Student: The target is a DUF4488 domain-containing protein from Gammaproteobacteria, with this sequence: MKRLTKITLIGIFILSANAFANPFSGTWKLVAGEYINHEGVLVNYQDLNLSSIKVITNRYFSFVSMSGDKFWSSGTGKFSYTNDEYIEVPIYTSYKTASGKTYTFSYQLLGDIWHNARWENGLRVEYETWQRIE

The starting nanobody is: QVQLVESGGGLVQAGGSLRLSCAASGFTSSINAMAWFRRAPGKEREFVAAINLINGITFYTDSVKGRFTISRDHAKNTVSLQMNSLRPEDTAVYYCAALVEYYGPFPRFDDWGQGTRVTVSA

Folding the sequences together gives this model.
């Protein structure tokens, strides 16, 4: 009785700390998105026929994006987050990017729905919605 | 910064062809993709075609598929739009745009040329 109860409670606390997965962990499907180009024109991702799957692990992200049935882009790298920001640092990409460049978004995470936004001078210039599928 | 200059616009009768060119200069080694957008009178700009300069894959809006061809010219950092079977609805100012930076999985065409006018008469 006492051996089981005492050690189990302490072990559960330690395992709970180690087993606390980040809230972004999973496989996500792009369901909506838009951006404003530097001329102020709204571009909806549906107009580009974009689709994407993003996989997020403890410290890594990986995505593939398609336009219809054609490959558009892919990237893998490290991610991090704060209470307010979601941050990606690409490592391997199908596109040219500066080594070590960071990509920062504000986010809302509501269970299986994830919104990312990027802001310039108080204006939302990019907005994405992802749905967890695993 | 990247500077883009379009050329090849003009007046053509319906059913005709035009070839647009876009020359890029400046920090061109950082360009990931180039695209054509157009603005018809009284309308917002719309996507027409793009080419990924890393892997050569091309993309088209539905209304031009099979009629327009985007290609990378042999000349460095030059992209062309061959427009065949032109219709009066294709009348617009055509803009070349460059994708230098990705934010996540999505293209962002931020550097634009001045545009070249295409007029298709009935």
């Amino acid at each position: 009785m006492k051996r089981l109860t005492k050690i189990t409670l302490i072990g559960i606390f330690i395992l709970s700390a180690n087993a606390f997965a980040n809230p972004f962990s999973g496989t996500w499907k792009l369901v909506a998105g838009e951006y404003i180009n530097h001329e102020g024109v709204l571009v909806n991702y549906q107009d580009l026929n974009l689709s994407s799957i993003k996989v997020i692990t403890n410290r890594y992200f990986s995505f593939v994006s398609m336009s219809g049935d054609k490959f558009w882009s892919s990237g893998t790298g490290k991610f991090s987050y704060t209470n307010d920001e979601y941050i990606e640092v690409p490592i391997y990409t199908s596109y040219k990017t500066a080594s070590g460049k960071t990509y920062t978004f504000s986010y809302q995470l509501l269970g299986d729905i994830w919104h990312n936004a990027r802001w310039e001078n108080g204006l939302r210039v990019e907005y994405e919605t992802w749905q967890r599928i695993e | 910064q990247v500077q883009l200059v379009e050329s090849g616009g003009g007046l053509v009768q319906a059913g005709g062809s035009l070839r647009l060119s876009c020359a890029a200069s400046g920090f061109t080694s950082s360009i990931n993709a180039m695209a054509w957008f157009r603005r018809a009178p009284g309308k917002e700009r719309e996507f027409v075609a793009a080419i990924n300069l890393i892997n050569g894959i091309t993309f088209y809006t539905d209304s031009v598929k099979g009629r327009f061809t985007i290609s990378r010219d042999h000349a460095k950092n030059t992209v062309s739009l061959q427009m065949n079977s032109l219709r009066p609805e294709d009348t617009a100012v055509y803009y070349c745009a460059a994708l230098v930076e990705y934010y996540g999985p999505f293209p962002r065409f931020d550097d634009w040329g001045q545009g070249t006018r295409v007029t298709v008469s009935a």

Tutor: The structures and outcomes here all come from computation, not from measurement.

Student: Numbering each chain sequentially, what happens with the nanobody changes F59W in CDR2 and F106Y in CDR3?

Tutor: Together they are computed to be unfavorable. F59 originally lies against the target's S67, K70, F71 and W72, while F106 sits among target residues including L30, Y45, L50 and W130. Both replacements add bulk and may crowd these sites, but this design has no reliable pose, and neither change can be blamed alone.

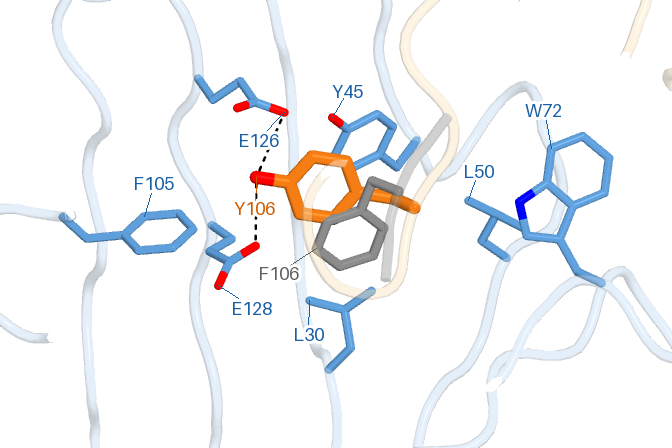
F106Y near the target's L30, Y45 and L50, with the old side chain gray, the new one orange and target residues blue. These views use one predicted model apiece and draw its polar contacts as dashes; only those that persist from model to model count as bonds in the text.

Student: What about Y102V in CDR3?

Tutor: It is predicted to destabilize the complex, so the start remains the working design. The tyrosine rests on the target's S73 and Y95, and its backbone hydrogen-bonds to target Y103. Valine's contacts are uncertain, but it is probably too short to cover the same surface.

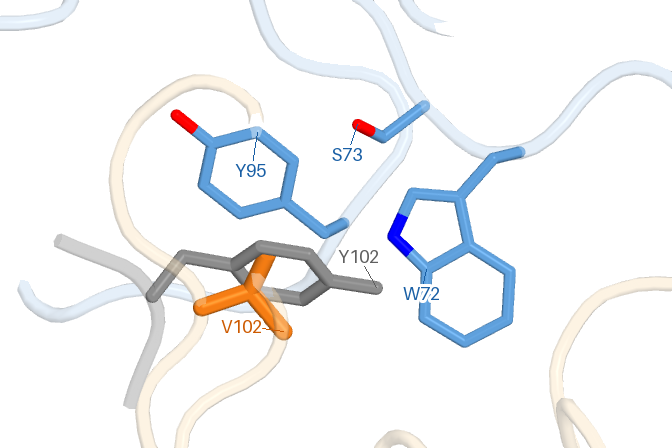
Y102V beside the target's W72, S73 and Y95.

Student: How does F59Y in CDR2 fare?

Tutor: It is computed to be strongly favorable and enters the working design. The ring still meets the target's S67, K70 and W72, and the added hydroxyl hydrogen-bonds to the backbone of target F71. Elsewhere, binder R108 gains a hydrogen bond to the backbone of target I36. Tyrosine seems to add a polar anchor while preserving most of the aromatic packing.

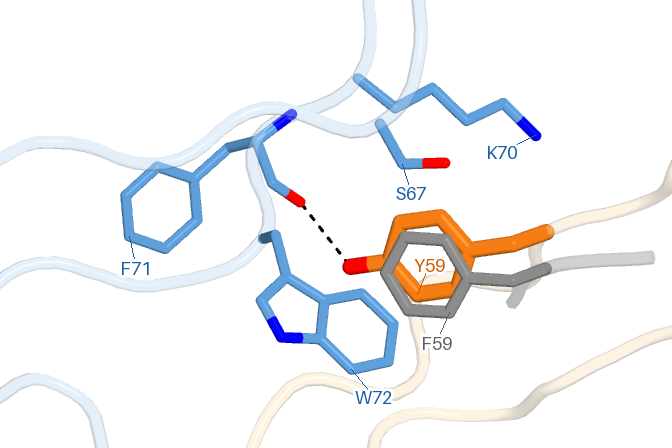
F59Y with the target's S67, K70, F71 and W72.

Student: And R108D in CDR3?

Tutor: That is predicted to destabilize the complex greatly. Besides bonding to target I36, the arginine lies along the target's Y35 and V125, though near the like charge of target R118. Aspartate cannot be placed reliably. It may lose those contacts and be repelled by the target's E120 and E126, so one neighboring charge is a poor guide.

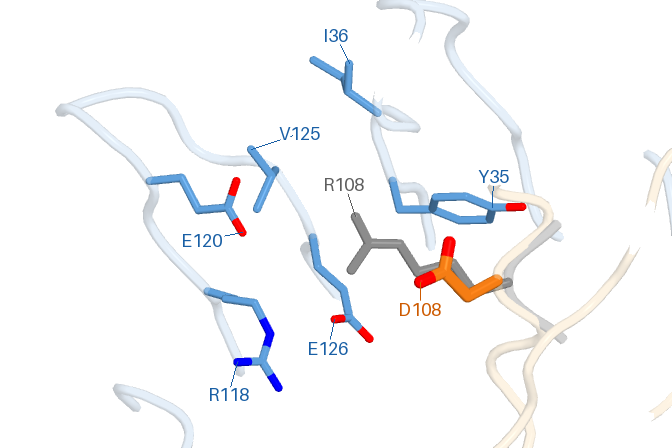
R108D among the target's Y35, I36, R118, E120, V125 and E126.

Student: What does D110F in CDR3 do?

Tutor: The change is computed to be highly unfavorable. Aspartate nestles against target H38, and their backbones share a hydrogen bond. Phenylalanine keeps a backbone bond but loses the packing, and binder F106 loses contact with target L50. A large nonpolar ring here may disturb how the loop sits.

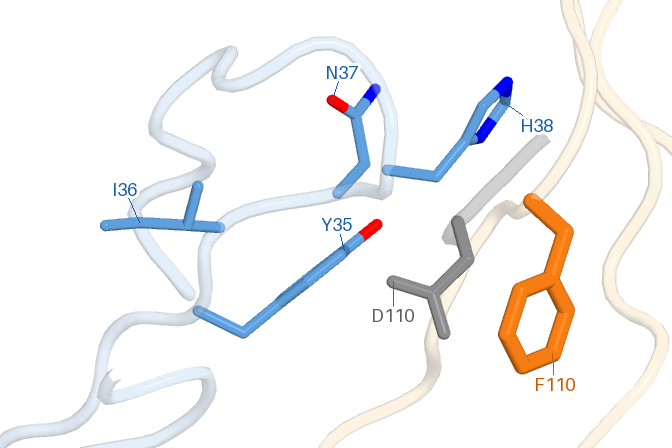
D110F near the target's Y35, N37 and H38.

Student: What about P107R, in the same loop?

Tutor: It is predicted to destabilize the complex severely. Proline fits against the target's L50 and W72, a hydrophobic surface. No dependable pose emerges for arginine, but a long, charged side chain probably suits that surface poorly, and the loop also gives up proline's rigidity.

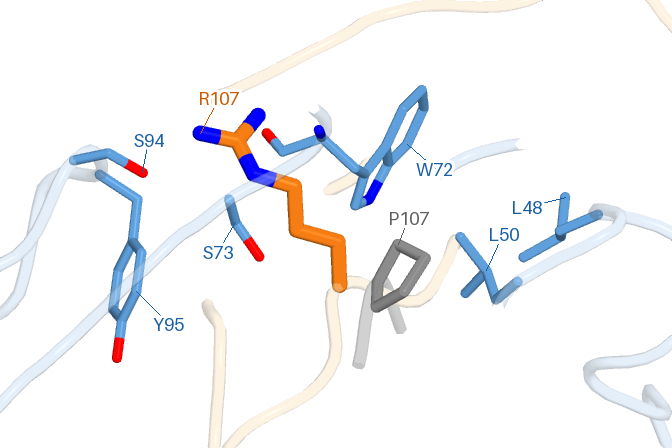
P107R with the target's L48, L50 and W72.

Student: Suppose a design combines Y103R and D110Y in CDR3?

Tutor: That design is computed to be very unfavorable. Binder Y103 ordinarily leans on the target's Y103, F105 and R118, and binder D110 on target H38. Losing an aromatic ring and adding positive charge near R118 could hurt, as could bulk at 110. The new contacts are unresolved, and the two effects cannot be separated.

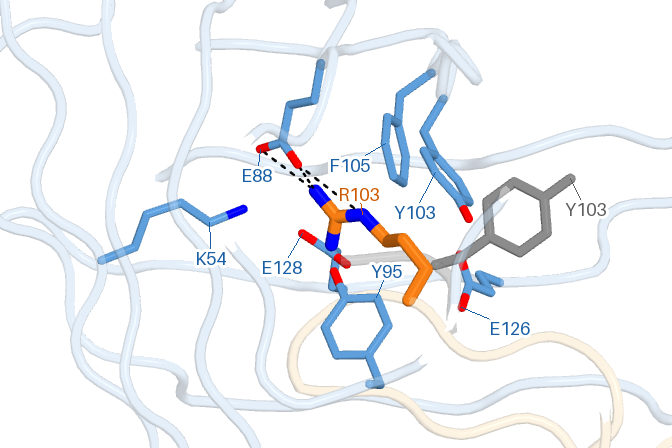
Binder Y103R amid the target's K54, E88, Y103, F105 and E126.

Student: How about S29Q in CDR1?

Tutor: The predicted effect is neutral, and the change is not kept. Either residue hydrogen-bonds to target K96 through its own backbone, which may be why the side chain matters little. Binder F47 loses a contact with target D47 at no evident cost.

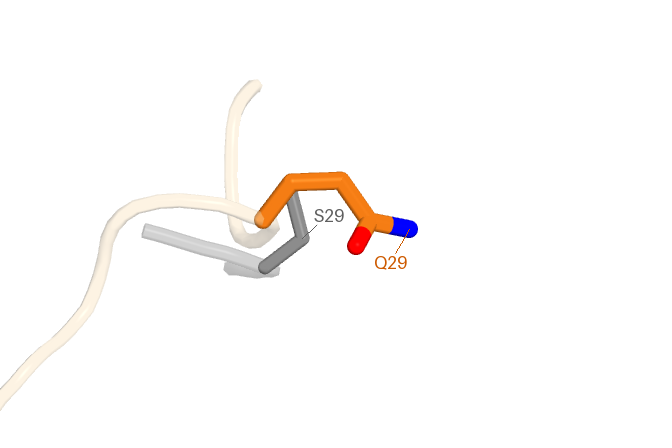
S29Q, with no target residue close enough to be drawn.

Student: And G104T in CDR3?

Tutor: Computed stability is essentially unchanged, so glycine stays. It only grazes the target's F63, E88 and Y95, whereas threonine meets target F105 and hydrogen-bonds to target E126. Losses elsewhere may offset this: binder P105 loses its backbone bond to target S65, and binder W112 its contact with target N37.

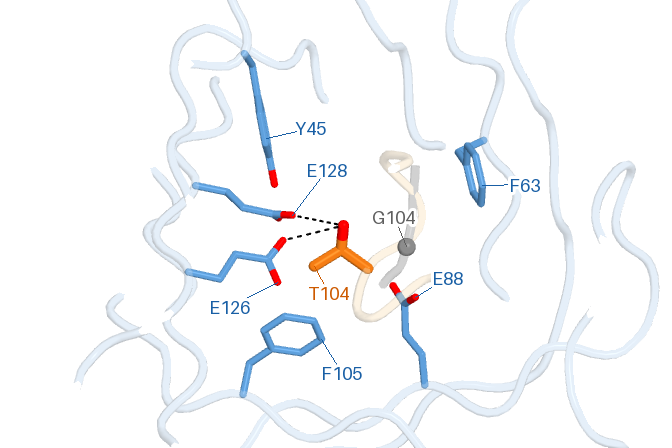
G104T near the target's F63, E88, F105 and E126.

Student: What comes of I57N in CDR2 with F106V in CDR3?

Tutor: The pair is predicted to stabilize the complex greatly, and both join F59Y in the working design. Position 57 leaves target K70 and just brushes target F71. V106 retains the target's Y45 and L50 but gives up L30, E128 and W130.

Hydrogen bonds shift too. Binder E101 gains one to target Y103, binder Y102 to target W72, and binder R108 to the backbone of target V125, while binder Y102 and P105 each lose a backbone bond. A smaller residue at 106 may let CDR3 settle differently, but neither change can take the credit alone.

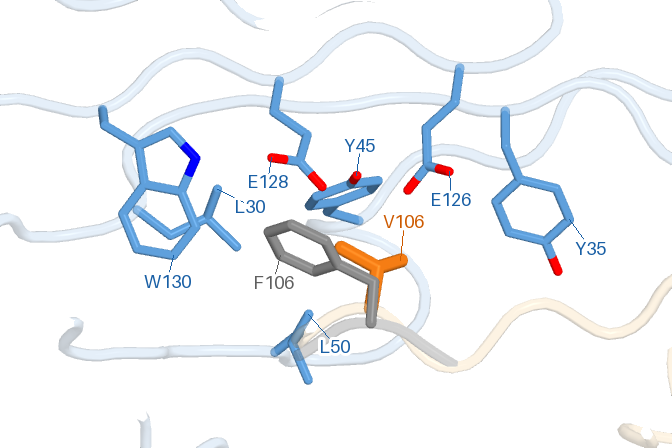
F106V among the target's L30, Y45, L50, E128 and W130.

Student: How do F109G and D110F, both in CDR3, turn out?

Tutor: They are computed to be strongly unfavorable. F109 contacts target W72 and makes a backbone hydrogen bond to target Y35, while D110 holds target H38. Afterwards, both positions merely skim Y35. Binder residues 102 to 104 gain contacts, but apparently too little to make up for loosening this stretch.

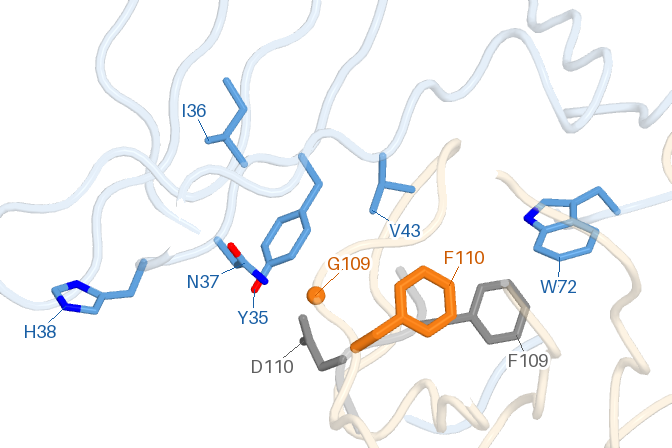
F109G and D110F with the target's Y35, H38 and W72.

Student: What about N32Q in CDR1?

Tutor: It is predicted to stabilize the complex and is carried forward. Both amides lie against target K96 and hydrogen-bond to its backbone. Binder Y102 shifts its packing from target S73 to W72, and binder S29 loses its bond to K96. Glutamine's extra reach may ease the fit, though the contacts do not clearly explain the gain.

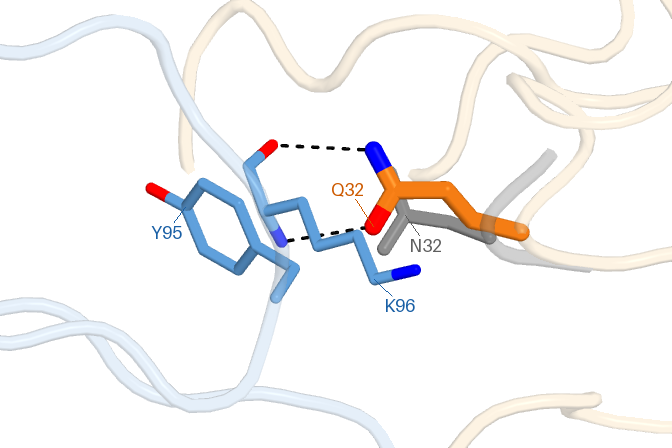
N32Q beside the target's Y95 and K96.

Student: What happens with G104I in CDR3?

Tutor: This one is computed to be very unfavorable. Isoleucine presses against the target's F63, P90 and Y95, where glycine makes hardly any contact, and binder R108 gains a salt bridge to target E120. Yet the hydrogen bonds that arrive with I57N and F106V disappear. Since threonine is tolerated in an earlier design, the larger, nonpolar isoleucine may be displacing the loop.

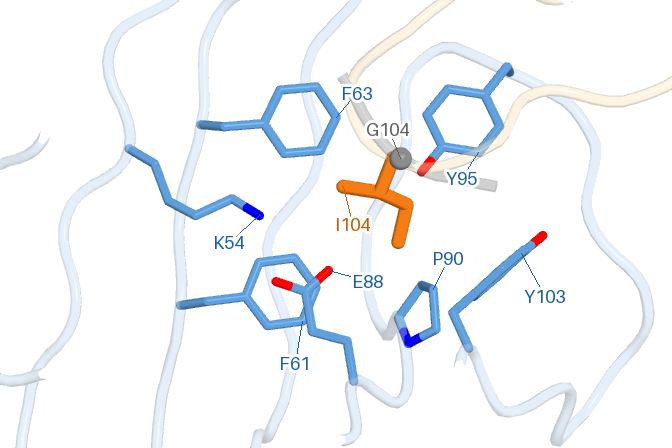
G104I near the target's F63, P90 and Y95.

Student: And Q32I in CDR1?

Tutor: It is predicted to destabilize the complex markedly. Isoleucine touches target Y95 but loses glutamine's packing and hydrogen bond with target K96. Its side chain cannot donate a hydrogen bond, which suggests that this polar link is worth more than the new hydrophobic contact.

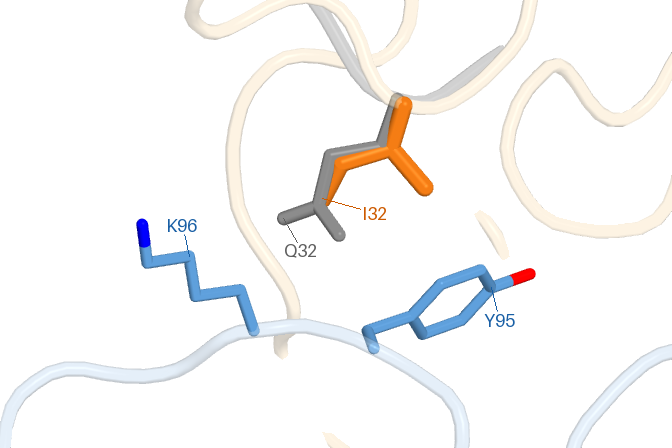
Q32I next to the target's Y95 and K96.

Student: How does the neighboring A33M do?

Tutor: It is computed to be about neutral, so alanine stays. Methionine lies against target W72, which alanine scarcely reaches, but binder A50 and N52 lose their contacts with that same tryptophan. With other small gains and losses, this looks like an even exchange.

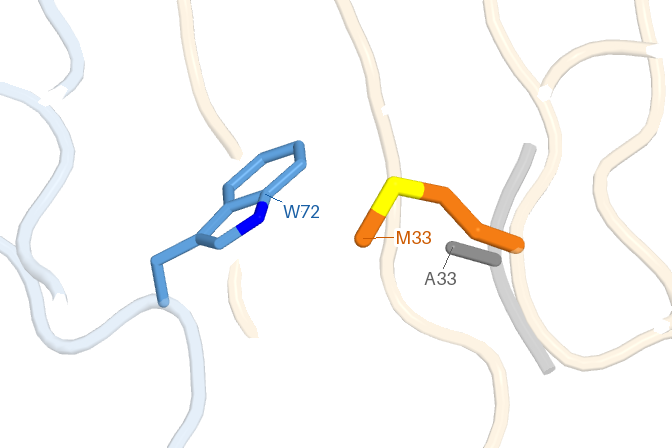
A33M beside the target's W72.

Student: What about Y103L in the binder's CDR3?

Tutor: Leucine is computed to be unfavorable there. It meets the target's Y103 and R118 just as tyrosine does, so the contacts alone do not explain the result. An aromatic face may suit a neighboring ring and arginine better than a branched aliphatic chain does.

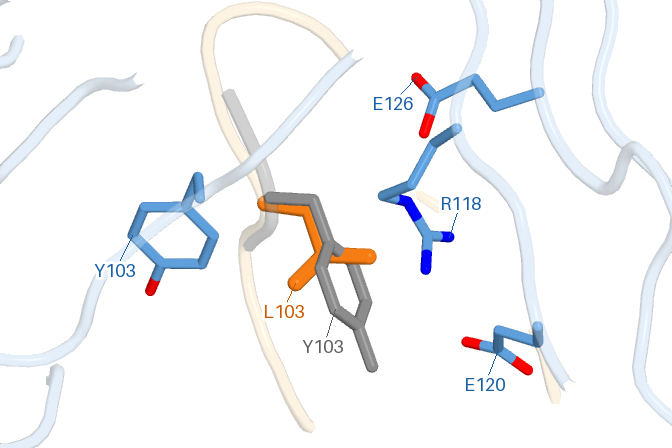
Binder Y103L with the target's Y103, R118, E120 and E126.

Student: And Q32E in CDR1 together with N55F in CDR2?

Tutor: The combination is predicted to destabilize the complex substantially. Glutamate keeps the contacts with target K96 and adds target Y95, while F55 rests on the target's F71 and S94, where asparagine makes little contact. However, binder P105 loses target K54, and binder R108 its bond to target V125. Those CDR3 losses may matter, but the responsible change is unclear.

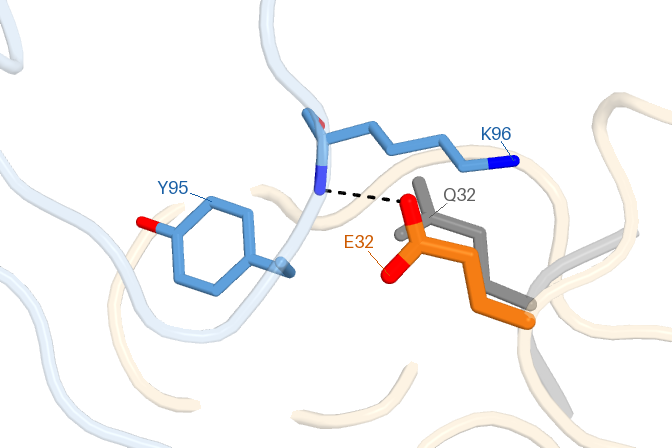
Q32E near the target's Y95 and K96.

Student: What does P107W in CDR3 give?

Tutor: A design computed to be highly unfavorable. Proline now spans the target's L48, L50 and W72, whereas tryptophan touches only W72, and binder A50, E101 and P105 lose contacts too. As arginine also fares badly, the site seems to need proline's compact shape or its restraint on the backbone.

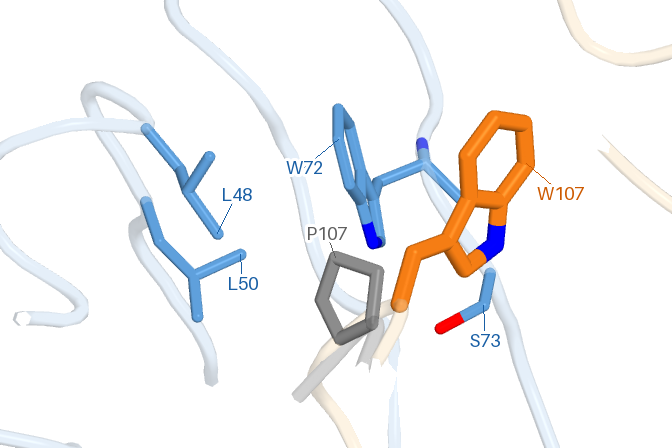
P107W with the target's L48, L50, W72 and S73.

Student: Which design ranks highest overall?

Tutor: The one carrying N32Q, I57N, F59Y and F106V, which is computed to be far more favorable than the start and has a confidently predicted interface: QVQLVESGGGLVQAGGSLRLSCAASGFTSSIQAMAWFRRAPGKEREFVAAINLINGNTYYTDSVKGRFTISRDHAKNTVSLQMNSLRPEDTAVYYCAALVEYYGPVPRFDDWGQGTRVTVSA

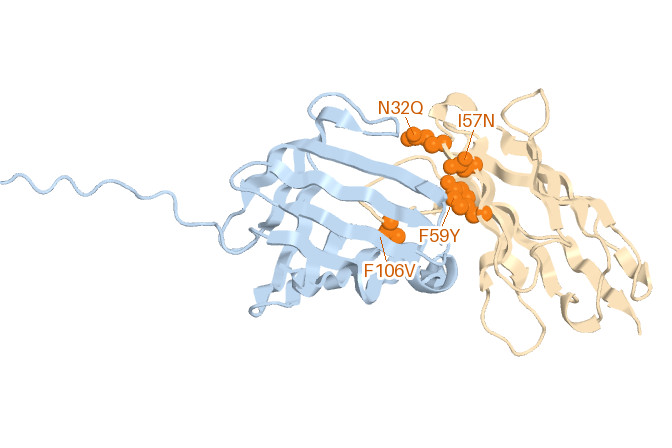
The whole final complex, with the target pale blue, the binder pale orange and the side chains that differ from the start as orange spheres.

Student: So what does this target want from a binder?

Tutor: The predictions favor a closely fitted CDR3 carrying much of the interface. That means tyrosines at 102 and 103 against the target's Y95, Y103 and R118, proline at 107 on its L48, L50 and W72, and arginine at 108 reaching its backbone and E126. Binder F109 and D110 continue the contact along the target's Y35 and H38.

Outside CDR3, they favor side chains that hydrogen-bond to the target's backbone: tyrosine at 59 for F71, and glutamine at 32 for K96. Asparagine at 57 and valine at 106 are favored as a pair.

They argue against large residues at 107, isoleucine at 32 or 104, charge reversal at 108, aromatic rings at 110, and removing the rings at 102 or 103. Added packing tends not to help in these models when it costs hydrogen bonds elsewhere in the interface.